Side-chain replacements in a minibinder against a Paenibacillus DUF7674 protein

The starting design was a 63-residue helical minibinder, seated with its second and third helices against a mostly helical face of a DUF7674 family protein from Paenibacillus. None of these binders was made or assayed, so all structures and binding outcomes are computed predictions.

Target sequence, possibly one domain of the protein: MIQKEQVMDMIIKACLSYKNRYSIYLKDNYEVGEERLLYVDITDFIDHMFERYQKRCIEELDKVFDCIEELHLNGDDYVKEWATIGFLEIFRTNYYERILSLMNLIFI

Starting binder: EERERYEAFMRLIERIDSEEARKVARLAAALLKFAMTTDDPILREIALSRFDRRMDELEELLQ

The two are predicted to dock like this:
């Protein structure tokens, strides 16, 4: 079964464009030896996905969905939940909320 | 079309008889929910396409 510690390596393989941003994110948000919080980390990845989508760079979407589906099918209970309730729900919700926030800034 | 997909899915899950089929069905349900609740047509099409592939897989498991 896929475990929590394997998730981000698989994400990076599916979305190579996130690799450098992820390295910076880790330096900025964690100390050496600090426990990783995947439900917190996921938001930086989703922000990256949203930024790529706004630039019409959508070629990685299929590979990311392949990865998320693999995590759901072959992950332990934590990883399965992270893939669906964590990623799919947050990605859908966060994308919509960011569009609304941008519209509010422009039109207020 | 999402309604037709939902109705086909509901009919198929009545036949589930294995843990392997149940896992695929749960994934298909999550993909369909994503597709039915997103406002983005590109994301919807991607999720629906992946739902259809998992429906095919589910039908093979039930054969």
């Amino acid at each position: 079964m896929i475990q929590k510690e394997q998730v981000m390596d698989m994400i990076i393989k599916a979305c190579l464009s996130y690799k450098n941003r992820y390295s910076i994110y880790l330096k900025d948000n964690y100390e050496v030896g600090e426990e990783r919080l995947l439900y917190v980390d996921i938001t930086d990845f989703i922000d990256h996905m949203f930024e790529r989508y706004q630039k019409r760079c959508i070629e990685e979407l299929d590979k990311v969905f392949d990865c998320i589906e693999e995590l759901h099918l072959n992950g332990d209970d934590y990883v399965k939940e992270w893939a669906t309730i964590g990623f799919l729900e947050i990605f859908r919700t966060n994308y919509y909320e960011r569009i609304l926030s941008l519209m509010n800034l422009i039109f207020i | 079309e999402e309604r037709e997909r939902y109705e086909a899915f509901m009919r198929l899950i009545e036949r589930i008889d294995s843990e392997e089929a149940r896992k695929v069905a749960r994934l298909a349900a999550a993909l369909l929910k994503f597709a039915m609740t997103t406002d983005d047509p590109i994301l919807r099409e991607i999720a629906l396409s992946r739902f259809d592939r998992r429906m095919d897989e589910l039908e093979e498991l039930l054969q």

On binder helix 2, Leu27 lay against the target's Glu69, His72 and Leu73, and Phe34 against its Phe65, Leu88, Phe91 and Arg92. In the following loop, Asp40 hydrogen-bonded to the target's Tyr53 and Tyr95. On helix 3, Ile42, Leu43 and Ile46 together covered the target's Tyr53, Leu61, Phe65 and Phe91, while Arg50 and Arg54 faced acidic side chains. Each mutant was built from the best design so far and compared with it.

1. The replacement modeled here was Phe34Gln, and it appeared to impair binding severely. The helix 2 phenylalanine had rested among the target's Phe65, Leu88, Phe91 and Arg92, and with glutamine no reliable complex emerged. A smaller, polar amide is presumably a poor substitute for a ring in such greasy surroundings.

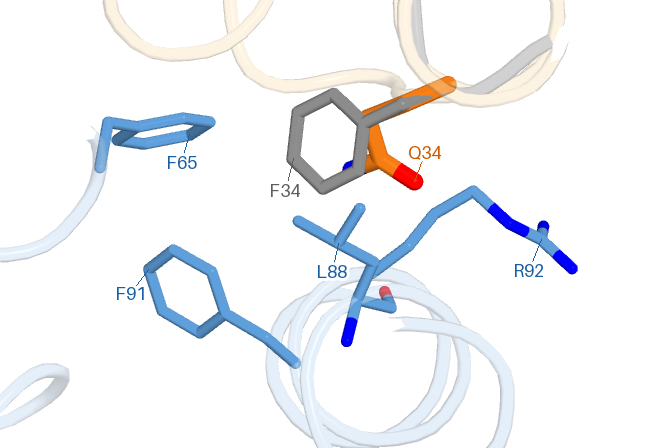
Phe34Gln laid onto the earlier pose near target Phe65, Leu88, Phe91 and Arg92, with the old side chain gray, the new one orange and target residues blue. These views use one predicted model apiece and draw its polar contacts as dashes; only those that persist from model to model count as bonds in the text.

2. Where Leu27Ile + Ile42Leu + Leu43Pro was made, predicted affinity fell steeply. The originals had touched the target around His72, Tyr53 and Leu61, respectively, and the mutant could not be placed with confidence. Proline, which disrupts backbone hydrogen bonding, is the likeliest problem in helix 3, though it was not tried alone.

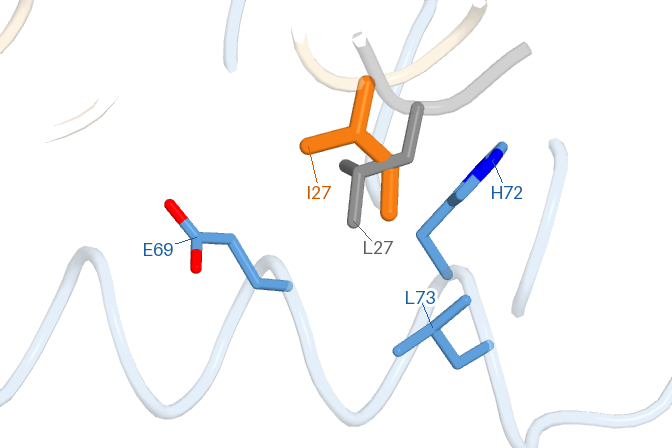
Leu27Ile beside target Glu69, His72 and Leu73.

3. Introducing Phe34Arg + Leu43Phe gave a large decline in predicted binding. Both original side chains had met the target's Phe91, and the mutant found no dependable binding position. Arginine at 34 would bring charge into a hydrophobic patch, right beside the target's own Arg92, which makes it the more plausible cause.

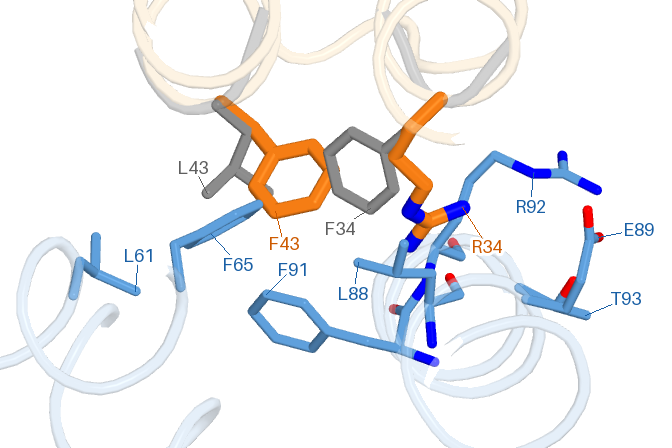
Phe34Arg + Leu43Phe overlaid on the earlier pose, near target Leu61, Phe65, Leu88, Phe91 and Arg92.

4. Modeling suggested that, upon Thr37Val + Leu43Asp + Arg50Gln, the binder lost much of its affinity. No trustworthy complex remained. Valine lacks the hydroxyl that bonded to target Arg92, aspartate puts charge against target Leu61 and Phe91, and glutamine cannot form salt bridges with target Asp62, Asp66 and Glu69. Any of these could have contributed.

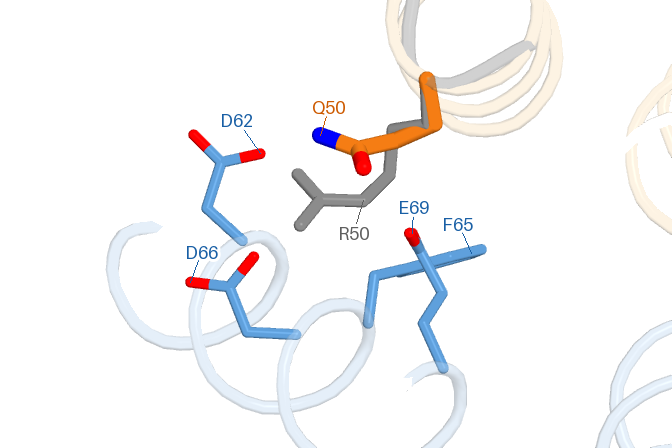
Arg50Gln on the earlier pose, with target Asp62, Phe65, Asp66 and Glu69.

5. Ile42Phe + Arg54Trp, both in helix 3, appeared in the model to enhance binding. Isoleucine had reached only the target's Tyr53, whereas phenylalanine also met Ile58 and Leu61. Tryptophan exchanged the salt bridge to target Glu69 for a hydrogen bond and lay against Glu69 and Leu73. Nearby, binder Lys23 gained a backbone hydrogen bond to target His72. Broader nonpolar coverage probably helped, and the pair was carried forward.

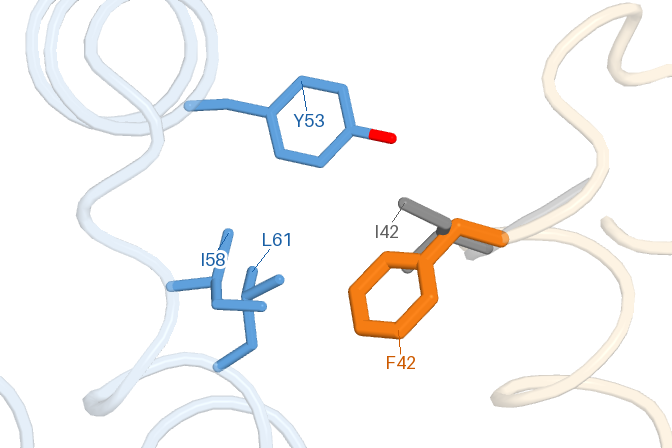
Ile42Phe with target Tyr53, Ile58 and Leu61.

6. With Arg26Glu + Ile46Met, predicted affinity climbed. Arg26 in helix 2 had only grazed the target's His72, but glutamate formed a salt bridge with its Lys80, and binder Lys23 no longer sat close to that like charge. Methionine kept isoleucine's contacts with target Leu61 and Phe65. Better charge matching is the more visible explanation, although methionine may have shared in the gain. Both were kept.

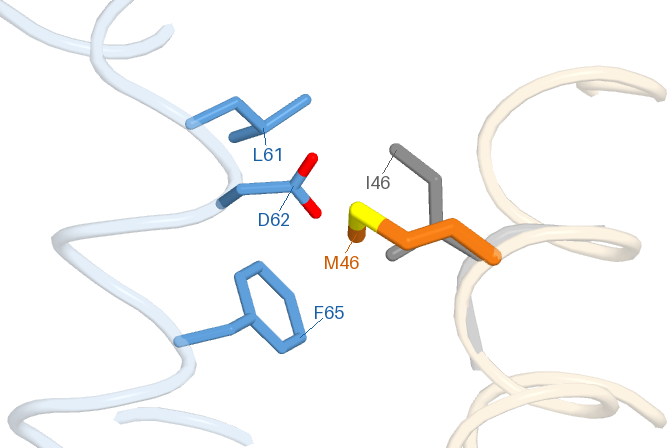
Ile46Met beside target Leu61, Asp62 and Phe65.

7. Met46Gln + Arg50Gln brought a sharp decline in predicted binding, with no convincing placement on the target. Met46 had covered the target's Leu61 and Phe65, while Arg50 had paired with its acidic cluster and bonded to the Asp62 backbone. Glutamine supplies neither a hydrophobic tip nor a positive charge, so both neighboring sites probably suffered.

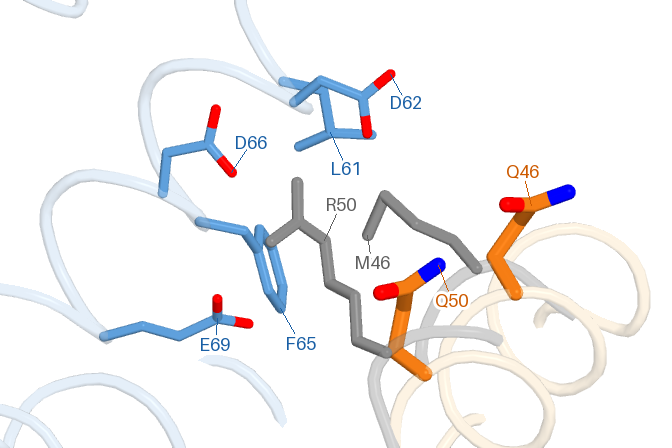
Met46Gln + Arg50Gln superposed on the earlier pose, with target Leu61, Asp62, Phe65, Asp66 and Glu69.

8. Upon Lys23Arg + Leu31Ala, both in helix 2, the modeled binder lost a great deal of affinity. Arginine bonded to the backbone of target Leu73 but approached the positive Lys80. Alanine lost leucine's contact with target Phe65, and binder Ala30 and Thr37 stopped packing against target Thr84 and Arg92. New polar contacts elsewhere apparently did not make up for a more loosely seated helix.

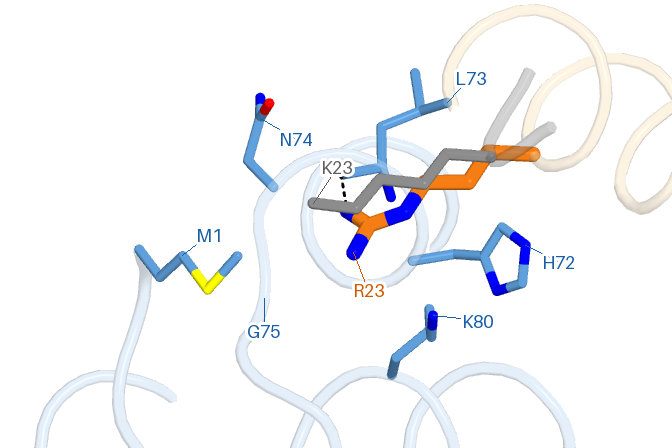
Lys23Arg near target His72, Leu73, Gly75 and Lys80.

9. Phe42Leu + Arg50Tyr, when modeled, appeared to impair binding greatly, leaving the complex uncertain. Leucine offers less surface to the target's Tyr53, Ile58 and Leu61, and tyrosine cannot balance its acidic cluster. Since the starting design docked with a similarly sized isoleucine at 42, the missing arginine is the stronger suspect.

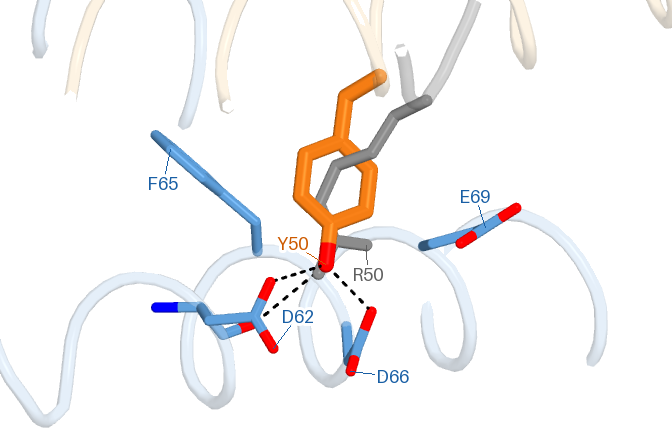
Arg50Tyr with target Asp62, Phe65, Asp66 and Glu69.

10. Where Phe42Leu + Leu43Arg + Trp54Met was made, computed affinity dropped heavily, and no credible docked arrangement was found. The replacements removed the rings that had met the target's Tyr53 and Leu73, along with the hydrogen bond to its Glu69. They also put a charge at 43, in largely hydrophobic surroundings. Their separate effects could not be told apart.

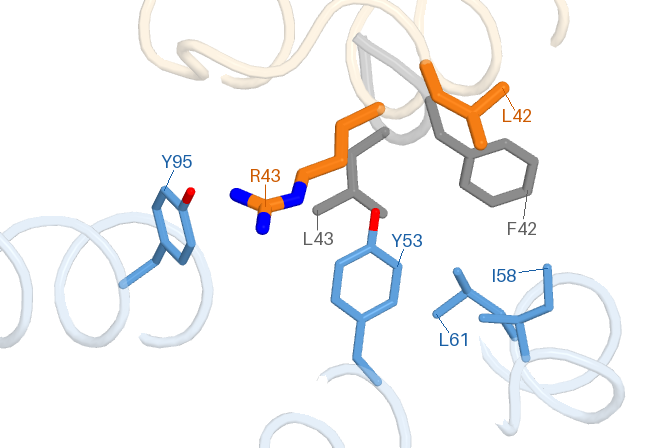
Phe42Leu + Leu43Arg laid onto the earlier pose, near target Tyr53, Ile58, Leu61 and Tyr95.

11. Introducing Phe34Tyr + Thr37Glu produced no real shift in predicted binding. Tyrosine kept the contacts with target Phe91 and Arg92 and touched Leu88 instead of Phe65, suggesting that another aromatic ring can serve here. Glutamate replaced the hydrogen bond to target Arg92 with a salt bridge but came near the target's Glu89, so attraction and repulsion may have canceled. Neither replacement was kept.

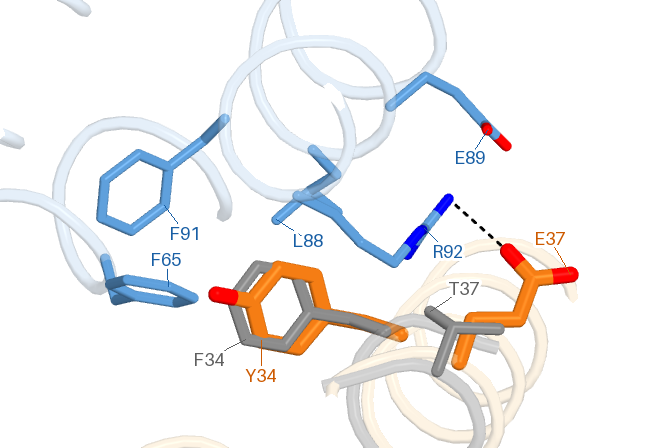
Phe34Tyr + Thr37Glu among target Phe65, Leu88, Glu89, Phe91 and Arg92.

12. Modeling suggested that, upon Arg50Glu, the binder suffered a major loss of affinity. Arginine had formed salt bridges with the target's Asp62, Asp66 and Glu69, and glutamate, which should repel them, left no well-defined complex. This lone replacement showed that the position mattered in itself, consistent with the earlier mutants carrying glutamine or tyrosine there.

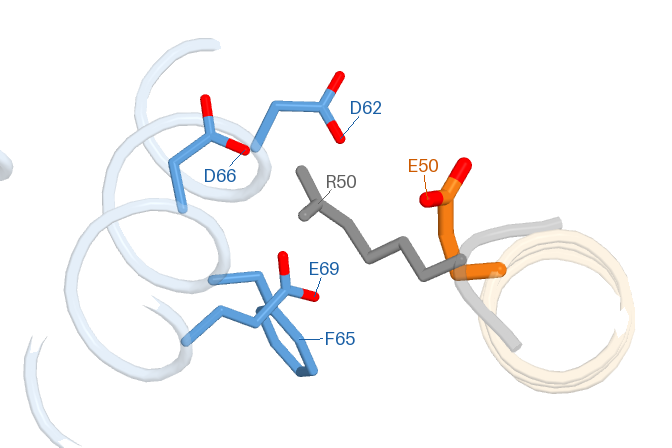
Arg50Glu overlaid on the earlier pose, facing target Asp62, Phe65, Asp66 and Glu69.

13. Ala25Gly + Leu43Phe appeared to leave modeled binding essentially unaffected. Position 25 made no lasting target contact either way. Phenylalanine extended position 43's reach from target Tyr53 to Leu61 and Phe91, but binder Met46 lost target Leu61 and binder Leu31 lost target Phe65. Packing seemed to be redistributed, and the pair was not kept. This tolerance also pointed toward Phe34Arg as the trouble in mutant 3, although the background differed.

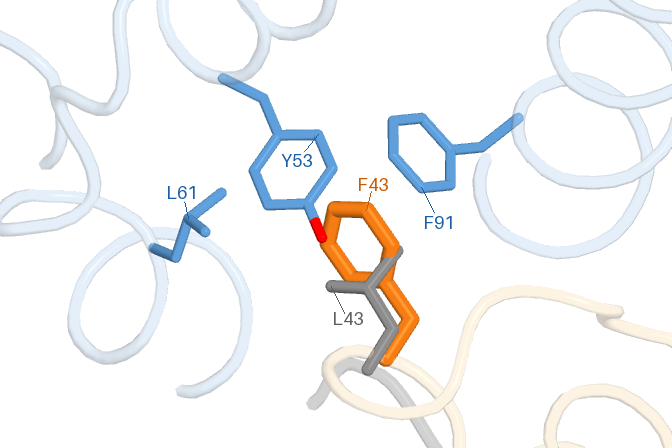
Leu43Phe with target Tyr53, Leu61 and Phe91.

14. With Leu31Gly + Phe34Val, predicted affinity plunged, and the binder had no reliable position on the target. Both original side chains had touched the target's Phe65, and Phe34 had also reached Phe91 and Arg92. Valine is hydrophobic but probably too short to span that patch, while glycine removes a side chain and tends to destabilize helices.

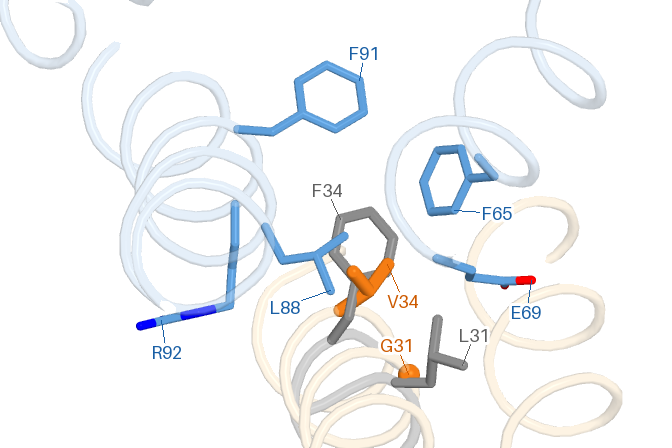
Leu31Gly + Phe34Val on the earlier pose, near target Phe65, Leu88, Phe91 and Arg92.

15. Lys23Arg + Leu27Ala + Asp39Glu gave a large decline in predicted binding. Arginine bonded to the target backbone at Leu73 and Gly75, again near Lys80, and the loop glutamate gained contact with target Tyr96. Alanine, however, kept only His72 of leucine's target partners, losing Glu69 and Leu73, and binder Ala30 left target Thr84. Thinner packing along helix 2 plausibly outweighed the additions.

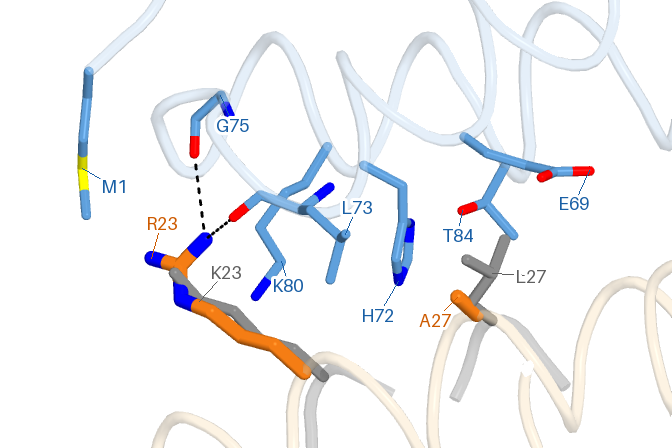
Lys23Arg + Leu27Ala near target Glu69, His72, Leu73, Gly75 and Lys80.

16. Upon Glu57Gln, the binder was predicted to gain affinity. Neither side chain at this helix 3 position touched the target consistently, so the contacts do not explain the result. Removing a negative charge from the helix facing the target's acidic cluster might have helped at a distance, but that is conjecture. The replacement was carried forward.

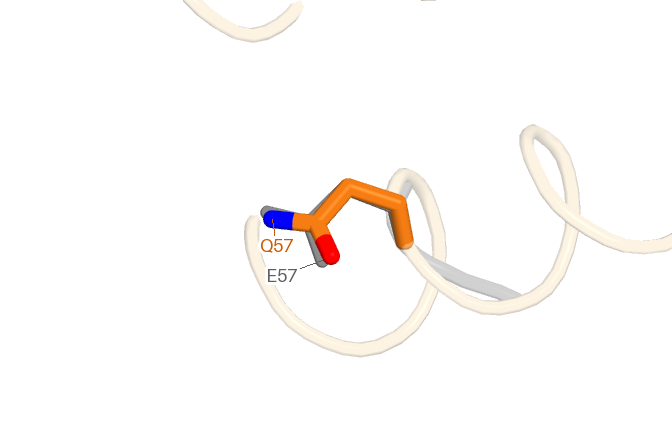
Glu57Gln, with no target residue close enough to be drawn.

17. The set modeled here was Asp17Glu + Lys33His + Thr38Ile, and it appeared to enhance binding. Loop position 17 stayed clear of the target. Histidine in helix 2 gave up lysine's salt bridge to target Glu89 and only brushed the surface. Isoleucine, in the loop after that helix, settled against target Arg92 and Tyr95, where threonine had made no lasting contact. That added packing is a likely but unisolated cause, and all three were kept.

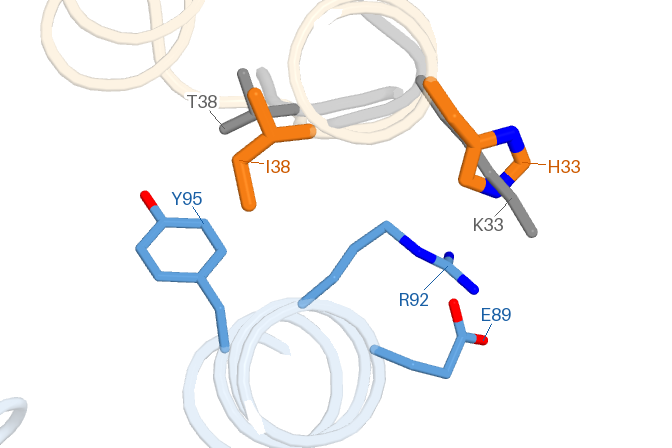
Lys33His + Thr38Ile with target Glu89, Arg92 and Tyr95.

18. Where Lys23Arg + Asp40Arg was made, predicted affinity slipped. Arg23 added bonds to the target backbone and a salt bridge to its Asp77, though it still lay close to Lys80. Arg40 held on to target Tyr95 but lost aspartate's hydrogen bond to Tyr53, and binder Phe42 also parted from Tyr53. The short carboxylate seems better suited to linking those tyrosines, although Arg23 may have shared the blame.

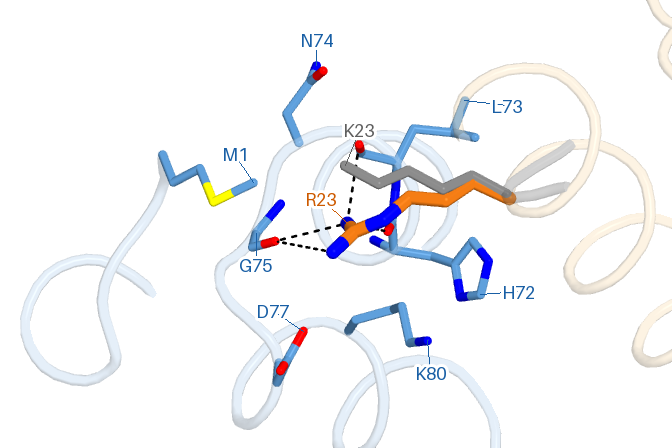
Lys23Arg near target His72, Leu73, Gly75, Asp77 and Lys80.

19. Introducing Lys23Arg + Leu31Arg gave a decline in predicted binding. Arg23 behaved as in the previous mutant, and Arg31 formed a salt bridge with target Glu69, which leucine had barely reached. Meanwhile, binder Ala30 lost its packing on target Thr84, and Thr37 and Ile38 lost theirs on target Arg92. The new polar contacts may have come at the cost of a snug helix 2 and loop.

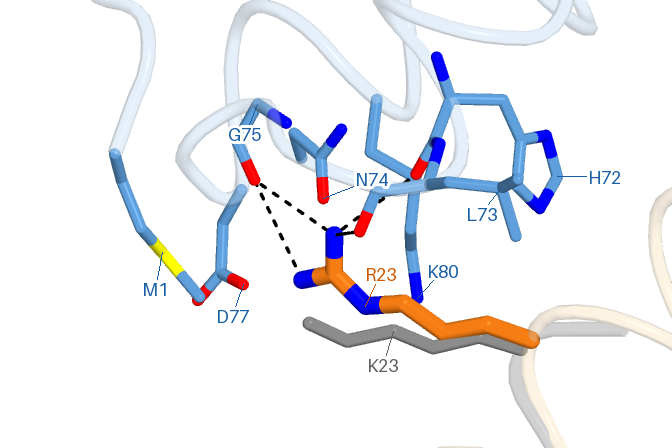
Lys23Arg beside target His72, Leu73, Gly75, Asp77 and Lys80.

The best design overall was mutant 17, carrying Asp17Glu + Arg26Glu + Lys33His + Thr38Ile + Ile42Phe + Ile46Met + Arg54Trp + Glu57Gln. It was predicted to bind far better than the starting design, with a confidently modeled interface.

Final binder: EERERYEAFMRLIERIESEEARKVAELAAALLHFAMTIDDPFLREMALSRFDRWMDQLEELLQ

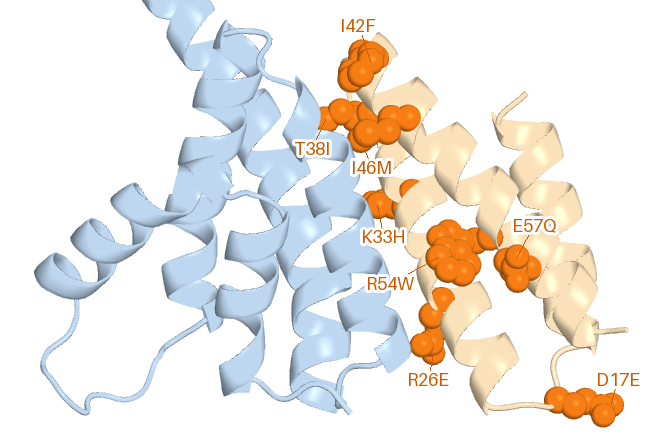
The whole final complex, with the target pale blue, the binder pale orange and side chains that differ from the start as orange spheres.

Against this target, the predictions favor a hydrophobic center with well-matched charges around it. The clearest needs are an aromatic ring at binder position 34, against target Leu88, Phe91 and Arg92, and arginine at 50, facing target Asp62, Asp66 and Glu69. Leucine or phenylalanine at 43 suits the patch around target Tyr53 and Phe91.

With less certainty, because they changed in groups, the predictions favor Phe42 and Met46 over target Leu61, Leu27 and Trp54 beside target Leu73, Ile38 against target Arg92 and Tyr95, and leucine at 31. The preferred polar partners are Glu26 for target Lys80, Asp40 for target Tyr53 and Tyr95, and Thr37 for target Arg92. Outside the interface, glutamine is favored over glutamate at 57.

The predictions argue against polar or small side chains at 34, charge or proline at 43, losing the positive charge at 50, and trimming 27 or 31. Lys23Arg was never tried alone, but every mutant carrying it was predicted to bind less well despite new hydrogen bonds, so extra polar contacts look like a poor trade for existing packing.